# Fitting a nanobody to the strand and helix of HicA

A tryptophan, with its broad indole ring, sits in a β-strand of the HicA protein from Micromonosporaceae, beside a helix bearing both charged and nonpolar side chains. This site is our target, and the binder is a 126-residue nanobody. Every structure and every effect on binding described here is predicted by computation, and none is measured.

Target sequence: MEIGEAMQLIAEEAERQGFLVRQTRSSMWHFRKGNDNWLVSPKDAGDVLEVLRVLISAGLDWSLHKEG

Starting nanobody: EVQLQASGGGLVQAGGSLRLSCAASGRTSSIGNSAWFRQAPGKEREFVTAITSRGGITSYTDSVKGRFTISRDNAKNTVYLEMNSLKPEDTAVYYCATTLSGDVPYLRFTTDYAYWGQGTQVTVSS

Modelled complex:
Amino acid sequence: MEIGEAMQLIAEEAERQGFLVRQTRSSMWHFRKGNDNWLVSPKDAGDVLEVLRVLISAGLDWSLHKEG
Amino acid sequence: EVQLQASGGGLVQAGGSLRLSCAASGRTSSIGNSAWFRQAPGKEREFVTAITSRGGITSYTDSVKGRFTISRDNAKNTVYLEMNSLKPEDTAVYYCATTLSGDVPYLRFTTDYAYWGQGTQVTVSS
């Protein structure tokens, strides 16, 4: 799965769960929830996993996407 | 056993710029997530900005977005805060803080940071 496709899945799920999400021209994403925000520009799969872990720690429920 | 040295503060006129540095020393191979907090006289310490250990995620409090930029140089174990378009409201002691290496999420709460610098004073005159 390409980085852009993975980030789009994460962004759509985060929006569904109440995060505000914007994508910029430079493959940069801005996530917001309450007083927290994250500016993200992932370069590889490790960065995408870090984004997911940060969002999960902020309350994102990713369990449905882990089921086979 | 990590020591943080914050530097680069000073007196500057409104609209001016400063660059703060936070150099880490000790017997560690790297520092983790890092942040800048600030405290004005008579006020509680507040979150300014943070950057993850990989440098791929940053966070900013709304009042500094577009004016402040956090960055890091992992080869030098140093975190930077570039402050532009400074306002009198930015006057404070600025503290850098870091987690242990390997932490993934970064947080805006002071209790999540293990190591703290002594602070550097930034004063913005009108």
């Amino acid at each position: 799965m390409e980085i852009g496709e993975a980030m789009q899945l994460i962004a759509e799920e985060a929006e569904r769960q109440g995060f505000l999400v914007r994508q910029t021209r430079s493959s940069m994403w801005h996530f917001r929830k309450g007083n927290d925000n994250w500016l993200v520009s992932p370069k590889d799969a490790g960065d995408v996993l870090e984004v997911l872990r940060v969002l999960i720690s902020a309350g994102l429920d990713w369990s449905l996407h882990k089921e086979g | 056993e990590v020591q943080l040295q914050a530097s680069g503060g000073g007196l500057v006129q409104a609209g001016g710029s400063l660059r703060l540095s936070c150099a880490a020393s000790g017997r560690t191979s790297s520092i983790g997530n890092s942040a800048w907090f600030r405290q004005a006289p008579g006020k509680e310490r507040e979150f300014v900005t943070a950057i993850t250990s990989r440098g791929g995620i940053t966070s900013y409090t709304d009042s500094v977005k577009g004016r402040f930029t956090i960055s890091r140089d992992n080869a030098k174990n140093t975190v930077y805060l570039e402050m532009n378009s400074l306002k009198p409201e930015d006057t404070a002691v600025y503290y850098c803080a870091t987690t242990l290496s390997g932490d993934v999420p970064y947080l805006r709460f002071t209790t999540d940071y293990a190591y703290w610098g002594q602070g550097t004073q930034v004063t913005v005159s009108s």

Residues are numbered sequentially along each chain, without an antibody numbering scheme. The nanobody's CDR2 runs along the target strand containing Trp38 and reaches Glu50 on the helix. Its CDR3 meets the target's Arg53, Val54, Ser57 and Asp36. Each design is made from, and compared with, the best one so far, called the template.

## CDR3 at the helix and Asp36

What does P105Y do in CDR3?

Prediction: The design is expected to bind about as well as the template, which stays. The binder's Pro105 lies against Val54 and Ser57 of the target helix, whereas tyrosine lies against Arg53 and Val54. The larger ring seems to trade one patch of helix for another.

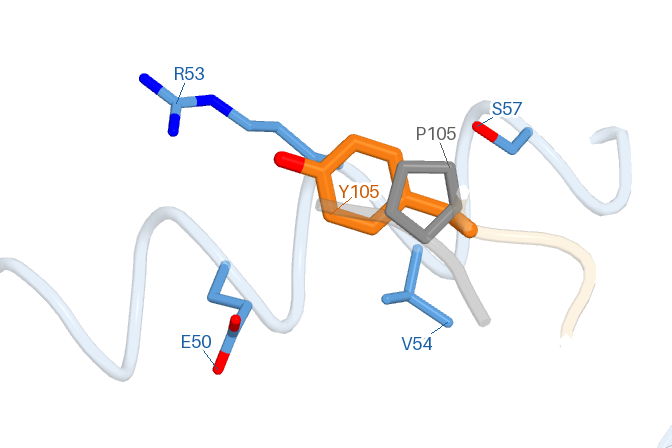
P105Y beside the target's Glu50, Arg53, Val54 and Ser57, with the old side chain gray, the new one orange and target residues blue. These views use one predicted model apiece and draw its polar contacts as dashes; the text follows the consensus of the predictions, so the two can differ.

How does R108N, further along the loop, fare?

Prediction: A much weaker binder is expected. The binder's Arg108 rests on the target's Asp36 and forms a salt bridge with it. Asparagine is shorter and neutral, so it cannot supply that charge pairing, and the model finds no convincing placement for the nanobody.

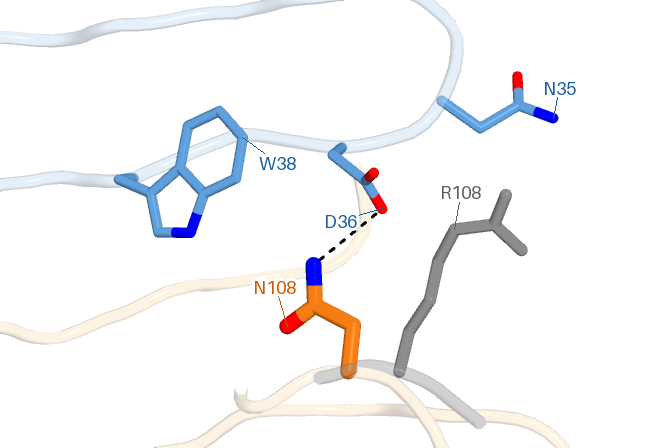
R108N with the target's Asn35, Asp36 and Trp38.

And R108L at the same position?

Prediction: This design, too, is expected to be a much weaker binder, with no reliable pose. Leucine offers a nonpolar surface but nothing to complement a carboxylate. With both a polar and a nonpolar replacement set aside, the likely need is arginine's positive charge and its reach to the target's Asp36.

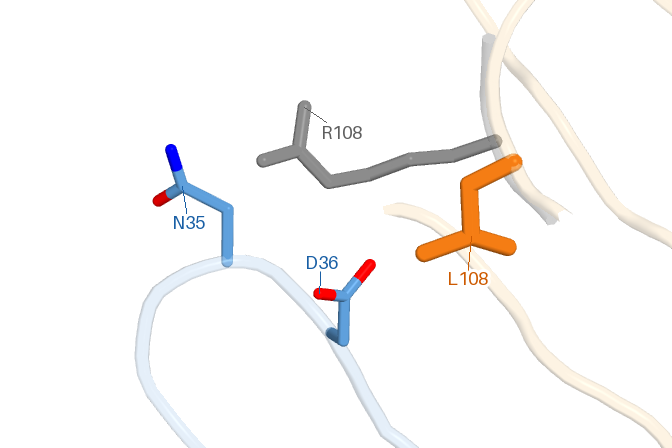
R108L, laid onto the template's pose, near the target's Asn35 and Asp36.

## CDR2 beside the target strand

What follows from S59R in CDR2?

Prediction: Binding is expected to be far weaker. The binder's Ser59 hydrogen bonds to the backbone of the target's Asn37. With arginine, the complex cannot be placed with confidence. Perhaps so long a side chain does not fit where the chains run close together.

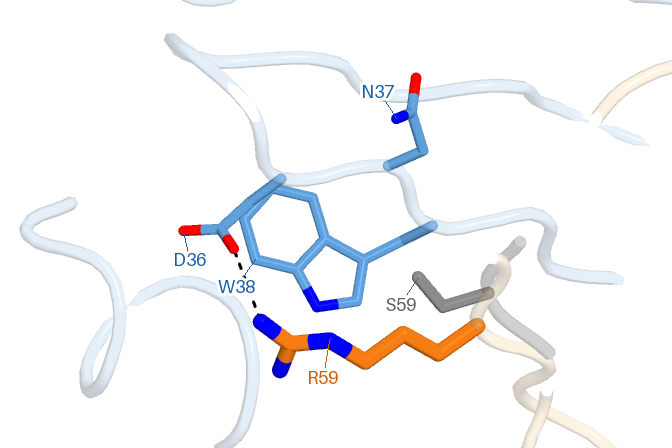
S59R next to the target's Asp36, Asn37 and Trp38.

What about S59N?

Prediction: The design is expected to be a stronger binder and becomes the template. Asn59 retains the bond to the target's Asn37 backbone, adds a hydrogen bond to Asp36, and packs against Asp36 and Trp38. A compact amide apparently extends serine's reach without crowding the strand.

The neighbors adjust as well. The binder's Asp62 gains a backbone hydrogen bond with the target's Asn35, and its Tyr106 now bonds to Asp36 and touches Ala58. Its Ile57 loses contact with the target's Trp38 and Val54.

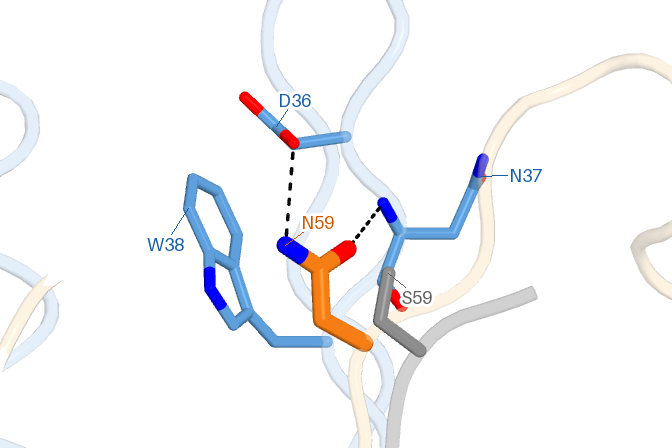
S59N among the target's Asp36, Asn37 and Trp38.

## Charged and aromatic residues of the loops

Does D103S in CDR3 change anything?

Prediction: Essentially no change in binding is expected, and the template keeps Asp103. That aspartate forms a salt bridge with the target's Arg53, which serine only grazes. The pair seems to contribute little overall, perhaps because water competes well for both charges.

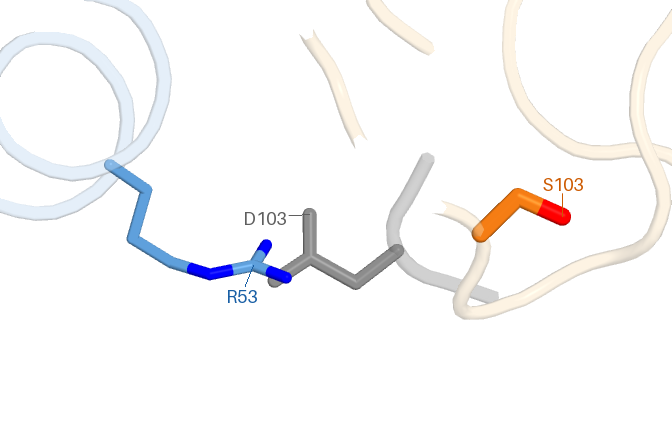
D103S opposite the target's Arg53.

Back in CDR2, what is the effect of R54Y?

Prediction: We should expect a far weaker binder. The binder's Arg54 forms salt bridges with the target's Asp44 and Asp47 and lies over Gly46, near the start of the helix. Tyrosine brings bulk but no positive charge to this acidic patch, which may be why no dependable pose emerges.

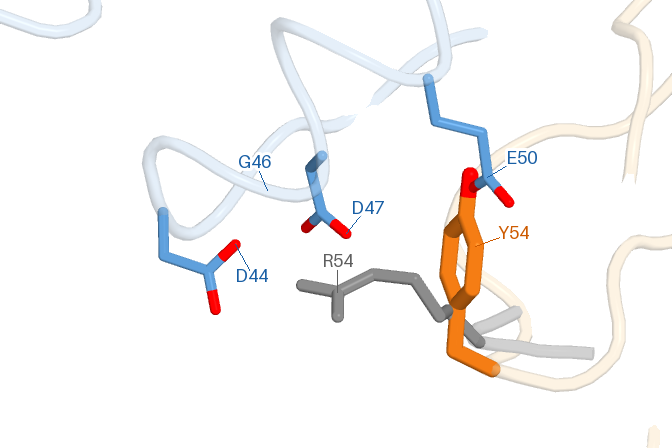
R54Y, laid onto the template's pose, with the target's Asp44, Gly46, Asp47 and Glu50.

What happens when Y106F and R108Y are made together in CDR3?

Prediction: The pair is expected to give a much weaker binder, whose placement is uncertain. In the template, Tyr106 hydrogen bonds to the target's Asp36 and packs against Trp38, Ser57 and Ala58, while Arg108 pairs with the same aspartate. The replacements remove both the hydroxyl at 106 and the charge at 108, so this design cannot tell us their separate costs.

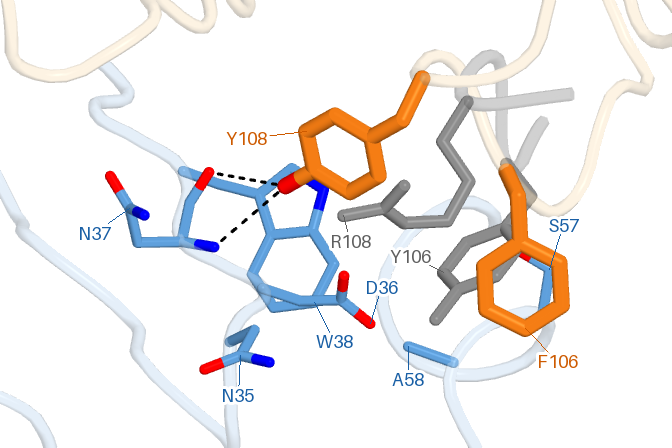
Y106F and R108Y with the target's Asn35, Asp36, Asn37, Trp38, Ser57 and Ala58.

How does the nanobody respond to T58Q in CDR2?

Prediction: It is expected to be neither a stronger nor a weaker binder, so Thr58 stays. Threonine and glutamine make the same backbone-to-backbone hydrogen bond with the target's Leu39. Because the contact belongs to the main chain, the side chain probably has some freedom.

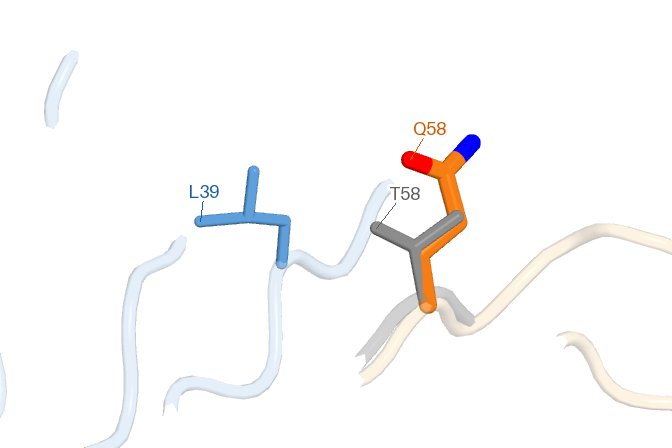
T58Q alongside the target's Leu39.

## The helix face and the surroundings of Trp38

What comes of combining S53H in CDR2 with P105Y in CDR3?

Prediction: This design is expected to be a much stronger binder, and both replacements enter the template. At binder position 53, neither serine nor histidine touches the target consistently. Pro105 by now only brushes the helix, whereas Tyr105 packs against the target's Glu50, Arg53 and Val54. The binder's Arg108 also gains a hydrogen bond to the backbone of the target's Asn35.

It is tempting to credit the tyrosine, but P105Y alone made no clear difference on the starting template. The gain could involve Asn59, an indirect effect of His53, or both, and the contacts do not settle the matter.

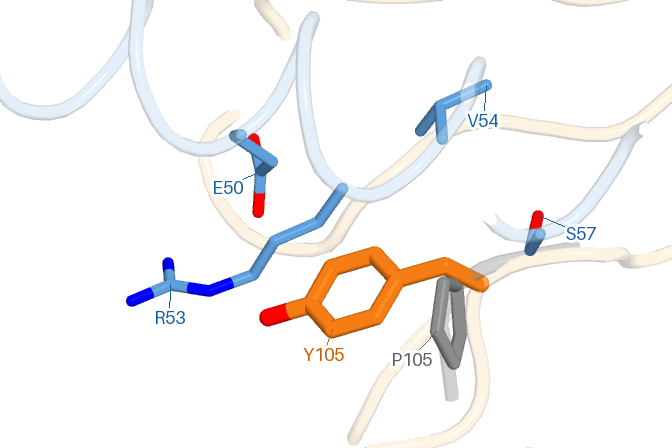
P105Y against the target's Glu50, Arg53, Val54 and Ser57.

What does Y106F do by itself?

Prediction: The result is expected to be a far weaker binder. Phenylalanine preserves the packing against the target's Trp38, Ser57 and Ala58, along with a backbone hydrogen bond to Ser57. It loses tyrosine's hydrogen bond and packing with Asp36, and although the binder's Arg108 now leans on that aspartate, this does not compensate. Since the side chains differ only by a hydroxyl, its bond to Asp36 appears important.

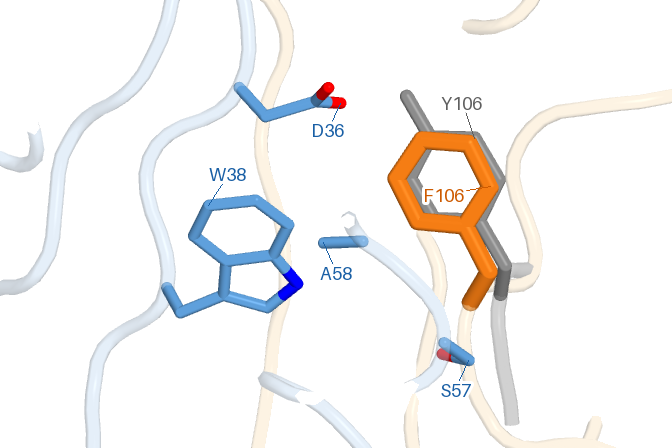
Y106F with the target's Asp36, Trp38, Ser57 and Ala58.

Where do I57L in CDR2 and R108Q in CDR3 take us together?

Prediction: They are expected to yield a much weaker binder, with no trustworthy pose. The binder's Ile57 fits against the target's Glu50, Val51 and Val54, and leucine branches differently. Glutamine cannot reproduce Arg108's salt bridge to Asp36. The earlier designs at 108 make that lost charge a plausible cause, but the effect of leucine alone remains unknown.

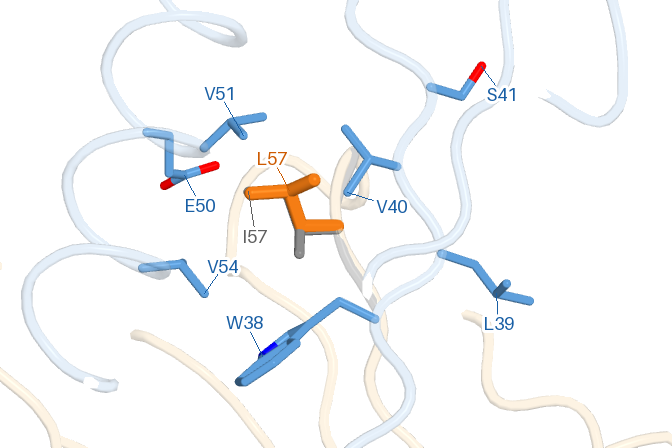
I57L, laid onto the template's pose, among the target's Trp38, Leu39, Val40, Ser41, Glu50, Val51 and Val54.

How does Y106T compare with the template?

Prediction: It is expected to be a weaker binder. Threonine has a hydroxyl, but on a short side chain that barely reaches the target's Ser57. Tyrosine's contacts with Asp36, Trp38 and Ala58 disappear, and the binder's Arg108 gives up its bond to the Asn35 backbone while settling against Asp36. Like Y106F, this suggests that the hydroxyl must be held far enough out to meet Asp36. The contacts do not explain why threonine costs less than phenylalanine.

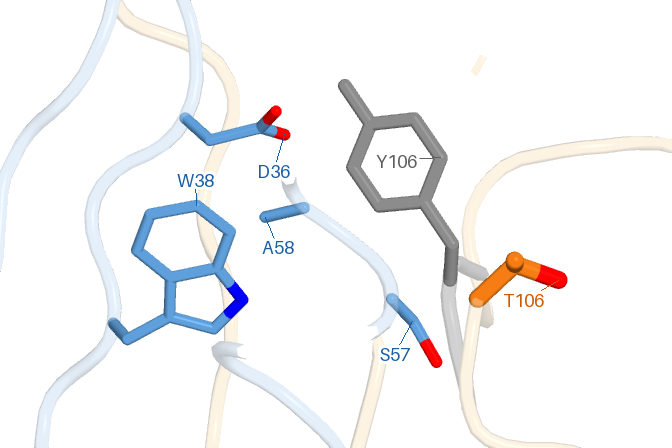
Y106T near the target's Asp36, Trp38, Ser57 and Ala58.

What is the consequence of T52W in CDR2?

Prediction: A stronger binder is expected, and Trp52 joins the template. Thr52 touches and hydrogen bonds to the target's Glu50. Tryptophan gives that up to pack against the target's Trp38 and Val54, spanning strand and helix. Covering these nonpolar side chains probably outweighs the lost polar contact.

Elsewhere, the backbones of the binder's Gly55 and Tyr105 gain hydrogen bonds to the target's Asp47 and Ser57, respectively. Arg108 packs against Asp36 but loses its bond to the Asn35 backbone.

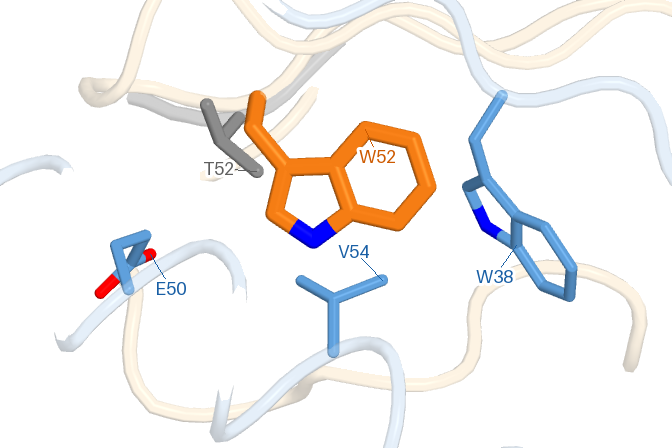
T52W with the target's Trp38, Glu50 and Val54.

## The charged side chains along the helix

What does Y105E do in CDR3?

Prediction: This replacement is expected to make a much weaker binder. Tyr105 covers the target's Glu50, Arg53 and Val54, and its backbone bonds to Ser57. Glutamate might seem a natural partner for Arg53, yet it scarcely touches it, and the binder's Gly55 also loses its bond to Asp47. The position seems to favor a packing surface, and a negative charge near the target's Glu50 may add repulsion.

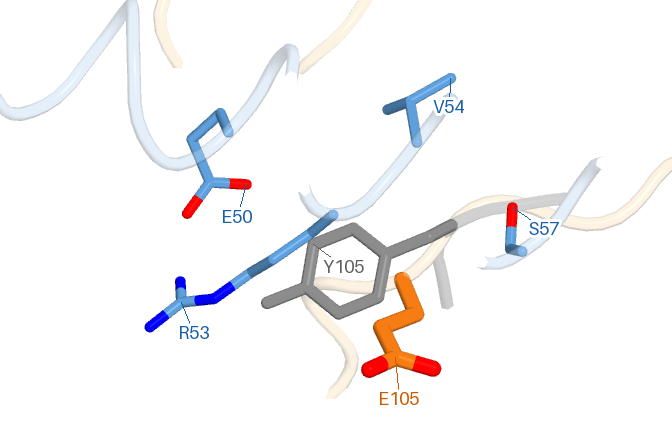
Y105E facing the target's Glu50, Arg53, Val54 and Ser57.

What about R54K in CDR2?

Prediction: The design is expected to be a far weaker binder. Lysine keeps the positive charge but pairs with the target's Glu50, abandoning Asp44, Asp47 and Gly46. The binder's Asp62 also loses a hydrogen bond to the target's Asn37. Arginine's broad guanidinium group can probably bridge the aspartates in a way that lysine's single amino group cannot.

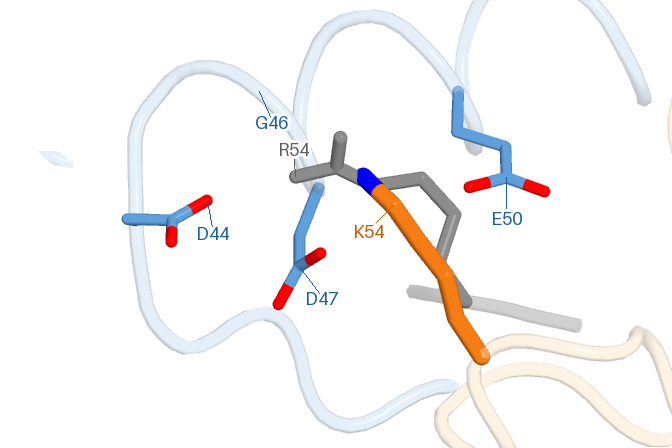
R54K with the target's Asp44, Gly46, Asp47 and Glu50.

And what does R54S give?

Prediction: Again a much weaker binder is expected, this time without a credible pose. Serine has neither the length nor the charge to take over the salt bridges to the target's Asp44 and Asp47. Taken with tyrosine and lysine, it suggests that this patch needs arginine's shape as well as its charge.

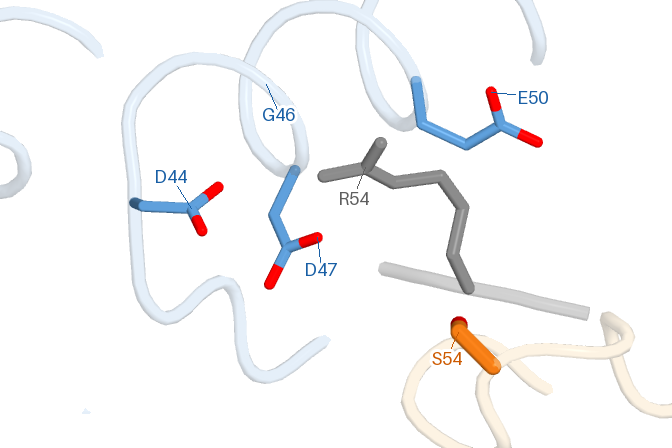
R54S, laid onto the template's pose, near the target's Asp44, Gly46, Asp47 and Glu50.

## The interface as a whole

The best design carries T52W, S53H, S59N and P105Y. It is expected to be a much stronger binder than the starting nanobody, and its interface is modelled with confidence.

Final nanobody: EVQLQASGGGLVQAGGSLRLSCAASGRTSSIGNSAWFRQAPGKEREFVTAIWHRGGITNYTDSVKGRFTISRDNAKNTVYLEMNSLKPEDTAVYYCATTLSGDVYYLRFTTDYAYWGQGTQVTVSS

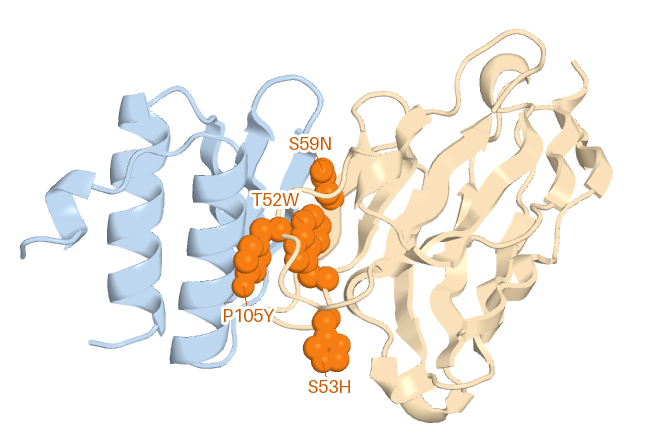
The final complex, with the target pale blue, the binder pale orange and the side chains that differ from the start as orange spheres.

What does this target want from a binder? The predictions favor arginine at binder position 54 for the target's Asp44 and Asp47. Around the target's Asp36, they favor arginine at 108, tyrosine with its hydroxyl at 106, and a compact asparagine at 59. Tryptophan at 52 suits the nonpolar surface of the target's Trp38 and Val54, while tyrosine at 105, adopted together with histidine at 53, covers the helix. Backbone hydrogen bonds from binder positions 56, 58, 60 and 62 line the target strand and its flanking loops.

Binder positions 58 and 103 tolerate the replacements tried. The predictions argue against exchanging either key arginine, even for lysine at 54, and against arginine at 59, glutamate at 105, or any loss of the hydroxyl that reaches from 106 to the target's Asp36.